The surface our binder covers is a mix of loops, strands and helices, offering lysines and tyrosines, backbone groups that can form hydrogen bonds, and a cluster of aliphatic side chains. It belongs to an ASCH domain-containing protein from candidate division MSBL1, and the binder is a 67-residue helical minibinder. Nothing here is measured: every structure and every outcome is a computed prediction.

Here is the target: MDRLFVPLKTEPFQWFRSGKKKWELRGISSQFNRDTVVPSRSVELRKGYNGESIWGIVDCVETFGSLESVVDNLDFRAIIPPTETRGGFLSRAKELLSGYDEFIAFRVLIEDKEK

And here is the starting binder: QPPTLAELRRRVFALLARFGPDGDPTPEEQREYERELDELFRRFSPLAGLPEFRQIKKDARNAFATP

We begin in the binder's first helix. If it takes on R to Q at position 11, its engagement with the target will likely be preserved. A positive charge goes, but neither version can be placed reliably on the target, so we keep the starting design.

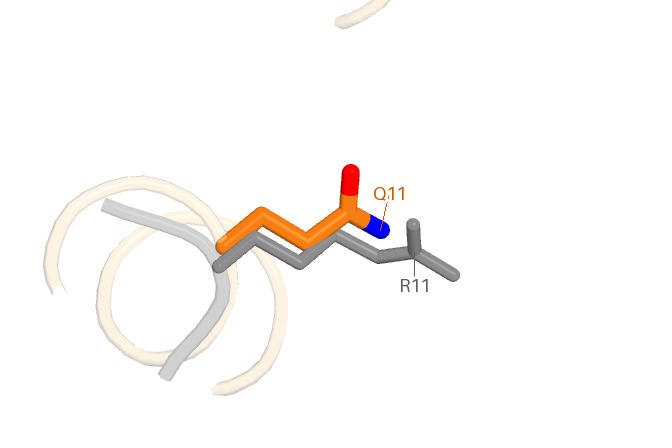
R to Q at position 11, with the old side chain gray and the new one orange; target residues, blue in these close-ups, are too distant to appear here. These views use one predicted model apiece and draw its polar contacts as dashes; the discussion ignores those that don't recur across predictions.

The variant with L to F at position 16 and N to E at position 62 is one to drop, predicted to bind worse. The first helix gains a ring and the third a negative charge. With both changed together and the pose still uncertain, we cannot assign blame.

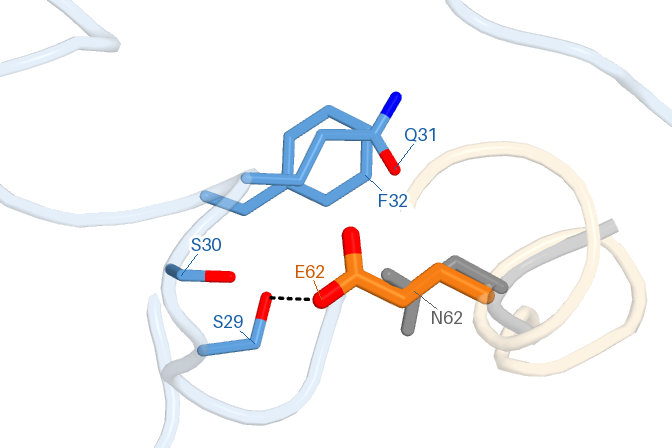
N to E at position 62, with the old binder laid onto the new pose, near target S29, S30, Q31 and F32.

If K to E at position 58 is applied, binding is expected to stay flat. Reversing this charge on the third helix leaves the docking unresolved, and the lysine stays.

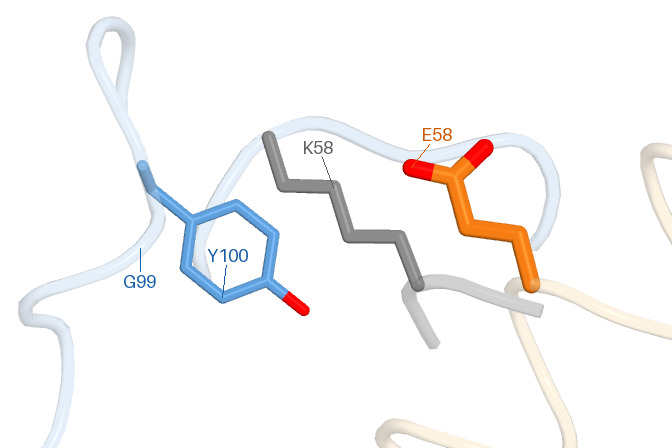
K to E at position 58, near target G99 and Y100.

With L to V at position 16, the modelled interaction is undermined. Valine is shorter and less comfortable in a helix, either of which might matter, though we have no trustworthy contacts to check.

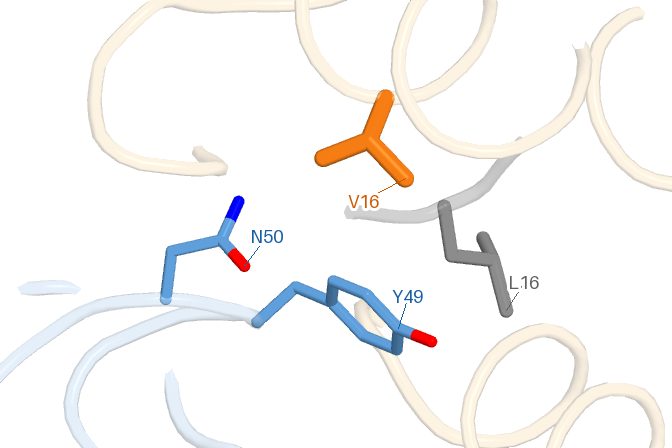
L to V at position 16, near target Y49 and N50.

Engineered into the starting design, P to Q at position 21 preserves predicted binding. Glutamine should loosen the loop after the first helix, but no clear pose emerges, and we keep the proline.

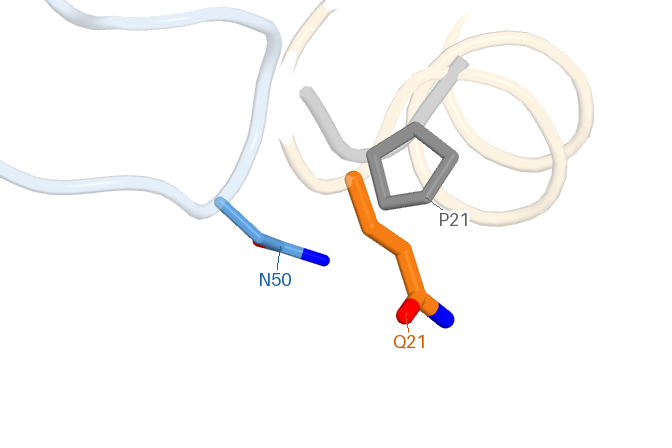
P to Q at position 21, near target N50.

If the binder takes on L to F at position 16 alone, its engagement will likely be impaired. The pose remains uncertain, but this change could account for the earlier paired loss. Both a larger and a smaller residue fare worse, suggesting that leucine's shape matters.

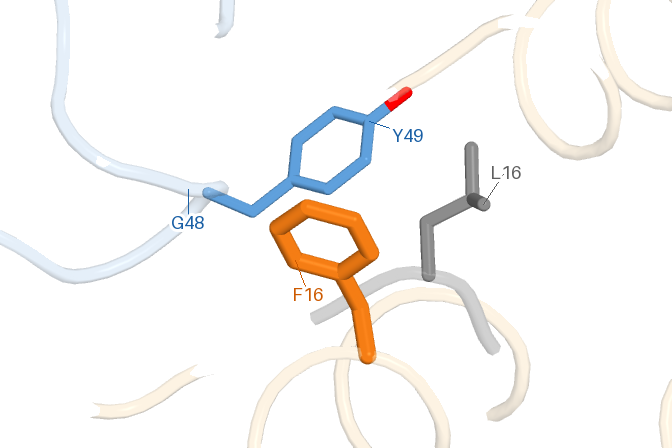
L to F at position 16, near target G48 and Y49.

The G to M variant at position 20 is a keeper, predicted to bind far better. Now the binder has a well-defined pose. Its M20 lies against target Y49, and their backbones share a hydrogen bond. Glycine has no side chain to offer the tyrosine, so methionine's long, pliable, nonpolar chain plausibly anchors the loop. This becomes the best design so far.

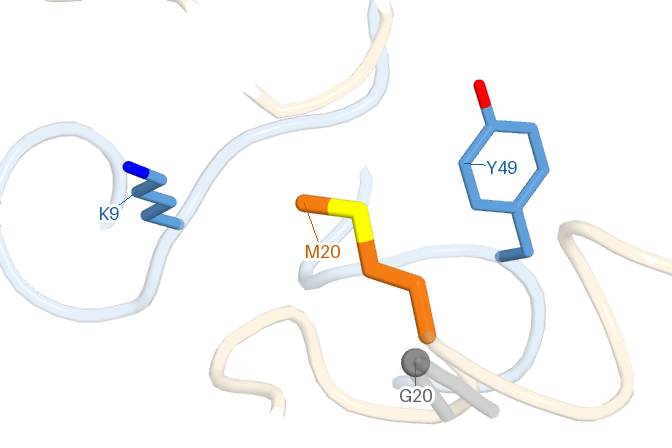
G to M at position 20, near target K9 and Y49.

If M to I at position 20 is applied to that design, computed binding goes down sharply. The backbone bond to target Y49 survives, but the packing against it disappears. Being hydrophobic is apparently not enough: isoleucine branches near the backbone and probably lacks the reach. Methionine stays.

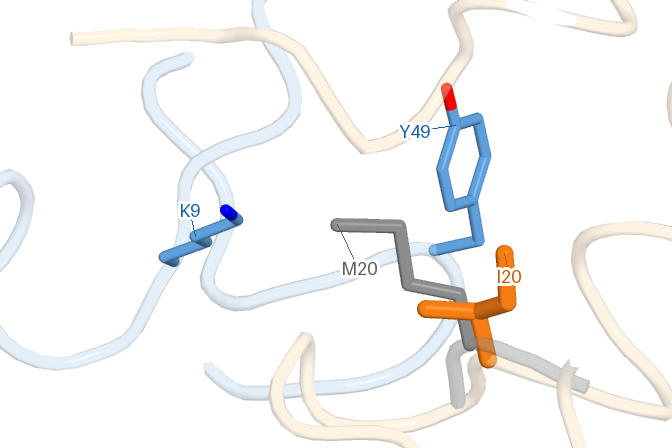
M to I at position 20, near target K9 and Y49.

With Q to L at position 30 and P to I at position 67, the predicted interaction is greatly reinforced. Position 30, in the second helix, makes no lasting target contact either way. At the binder's tail, proline rests on target L25 and I80, whereas isoleucine sits against I80, A93, L96 and L97, an aliphatic side chain among its own kind.

Elsewhere, binder M20 picks up target G48, binder D24 shifts its packing from target T10 to K9, and binder A17 loses a backbone hydrogen bond to target N50. The tail is the more visible explanation, but neither change is tested alone. We carry both forward.

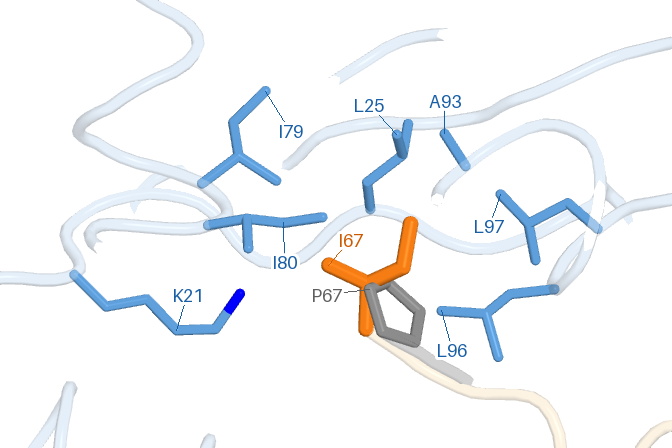
P to I at position 67, near target L25, I80, A93, L96 and L97.

Engineered into the best design so far, A to E at position 14 leaves modelled binding about the same. Neither residue holds a contact with the target. Binder K58 and D59 lose hydrogen bonds to target G99 and Y100, and binder A65 leaves target L96, at little apparent cost. We keep alanine.

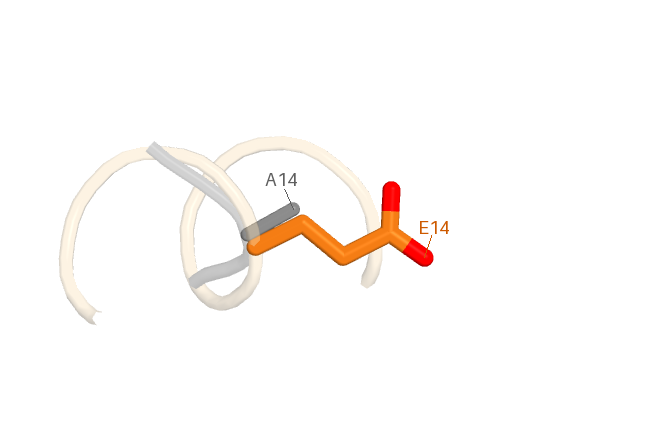
A to E at position 14, with no target residue near enough to draw.

If the binder takes on E to R at position 34, its engagement will likely be impaired. This second-helix position has no stable target contact before or after, and binder M20 even gains packing on target K9. The contacts do not explain the loss, and glutamate stays.

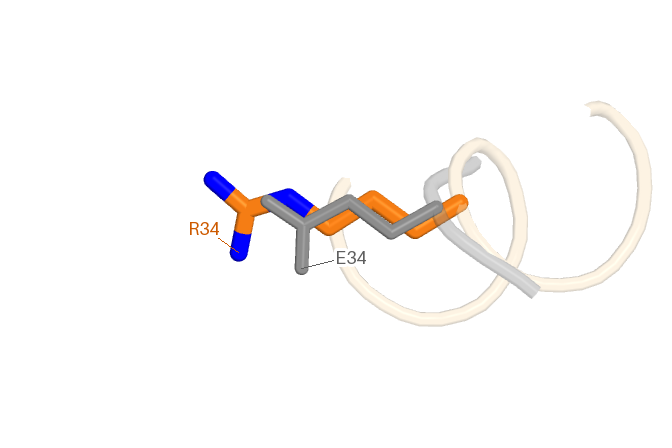
E to R at position 34, with no target residue near enough to draw.

The variant with A to M at position 17 and A to S at position 65 brings no predicted gain and no loss. Binder M17 leans on target Y49 and N50, which alanine only grazes, and binder F64 also meets Y49. But the polar S65 merely brushes target L96 and L97, giving up alanine's packing on L96. The effects may cancel, and we keep neither change.

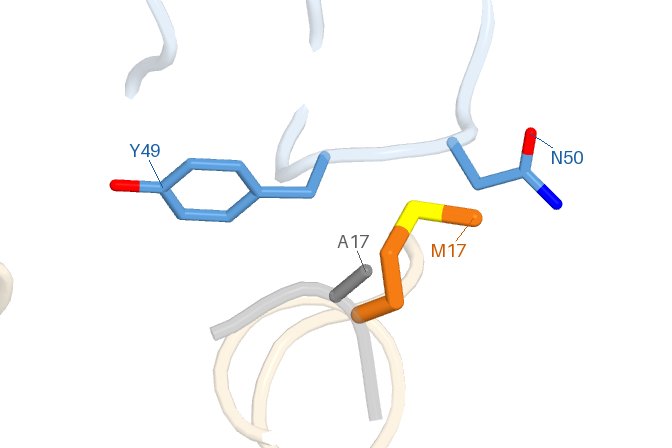
A to M at position 17, near target Y49 and N50.

If P to R at position 21 is applied, binding is expected to fall steeply. With proline, the binder's backbone here hydrogen-bonds to the backbones of target Y49, N50 and G51; with arginine, only N50 remains. Other contacts shuffle, and binder D59 lets go of target S29 and Y100. Proline, which we keep, probably shapes the docked loop. Glutamine's earlier neutrality fits, since that binder has no settled pose to lose.

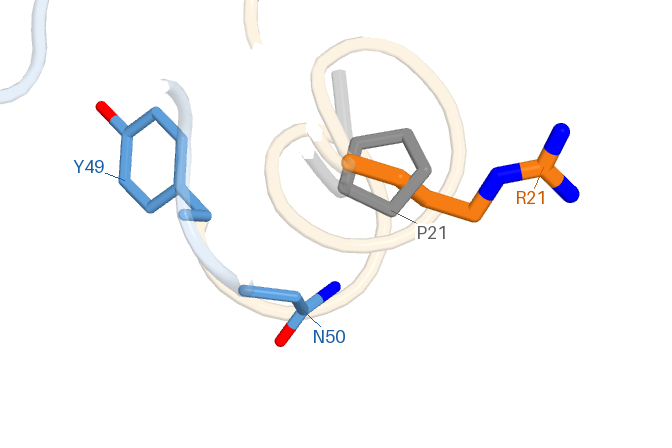
P to R at position 21, near target Y49 and N50.

With L to G at position 16 and A to V at position 17, the computed interaction is badly undermined. Binder V17 gains packing on target N50, but G16 hardly reaches target Y49, where leucine sits snugly. The tail gains contacts, while binder M20, D24 and D59 each lose some. Removing leucine may cost both packing and helix stability, though valine could share the blame. Both changes are dropped.

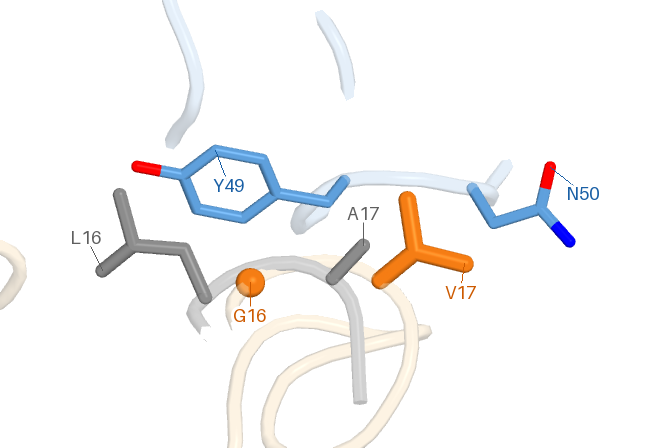
L to G at position 16 and A to V at position 17, near target Y49 and N50.

Engineered into the best design so far, P to L at position 25 tightens predicted binding. Neither residue steadily touches the target, but the neighbors rearrange. The backbone of binder D22 now bonds to target K47, and that of binder G23 to the backbone of target T10. Binder D24 gives up its own bond to that backbone and its packing on target K9, while binder M20 trades target G48 for K9. Removing this proline perhaps lets the loop settle more favorably. We carry it forward.

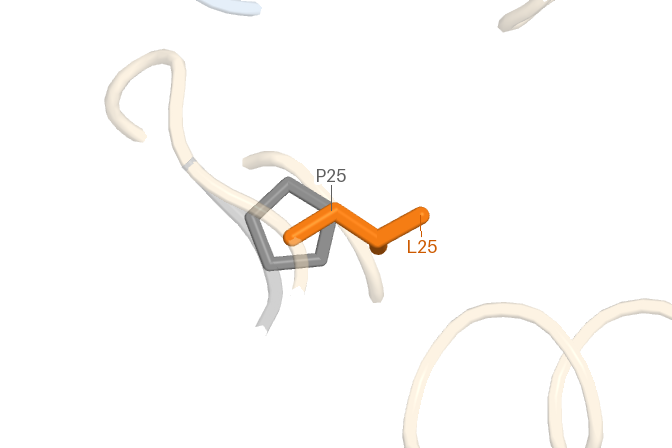
P to L at position 25, with no target residue near enough to draw.

If the binder takes on G to Y at position 23, its engagement will likely be severely impaired. Glycine bonds backbone to backbone with target T10; with tyrosine, the binder has no reliable pose at all. The loop probably needs glycine's small size or its unusual backbone angles, and glycine stays.

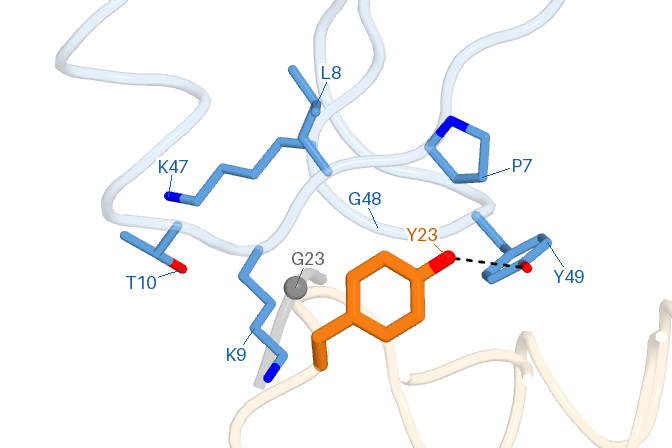
G to Y at position 23, near target L8, K9, T10, K47 and Y49.

The best design overall, predicted to bind far better than the start, carries G to M at position 20, P to L at position 25, Q to L at position 30 and P to I at position 67.

Here is its sequence: QPPTLAELRRRVFALLARFMPDGDLTPEELREYERELDELFRRFSPLAGLPEFRQIKKDARNAFATI

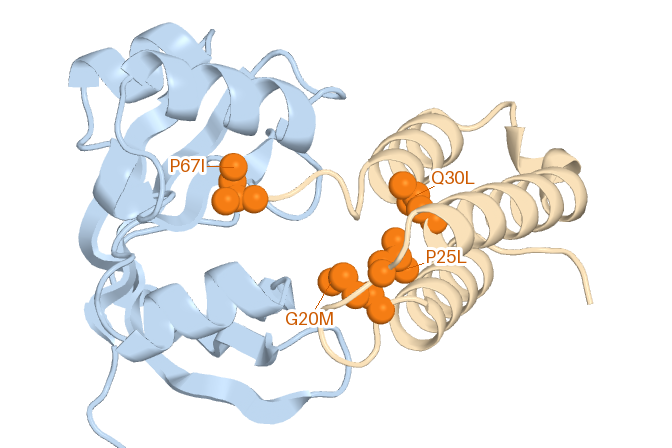
The final complex, with the target pale blue, the binder pale orange and side chains that differ from the start as orange spheres.

So what does this target want? The predictions favor nonpolar side chains around target Y49: binder F13, leucine at 16 and, most clearly, an unbranched methionine at 20. They favor a binder loop whose backbone bonds to target T10, K47 and Y49 through G51, with proline at 21, glycine at 23 and leucine over proline at 25. Further along, the polar binder residues D59 and N62 meet target S30 and Y100, the backbones of binder F64 and T66 bond to target K9, and the aliphatic binder I67 nestles against target I80, A93, L96 and L97.

The predictions argue against resizing the binder's leucine at 16, and against isoleucine at 20, arginine at 21 or 34, and a bulky ring at 23.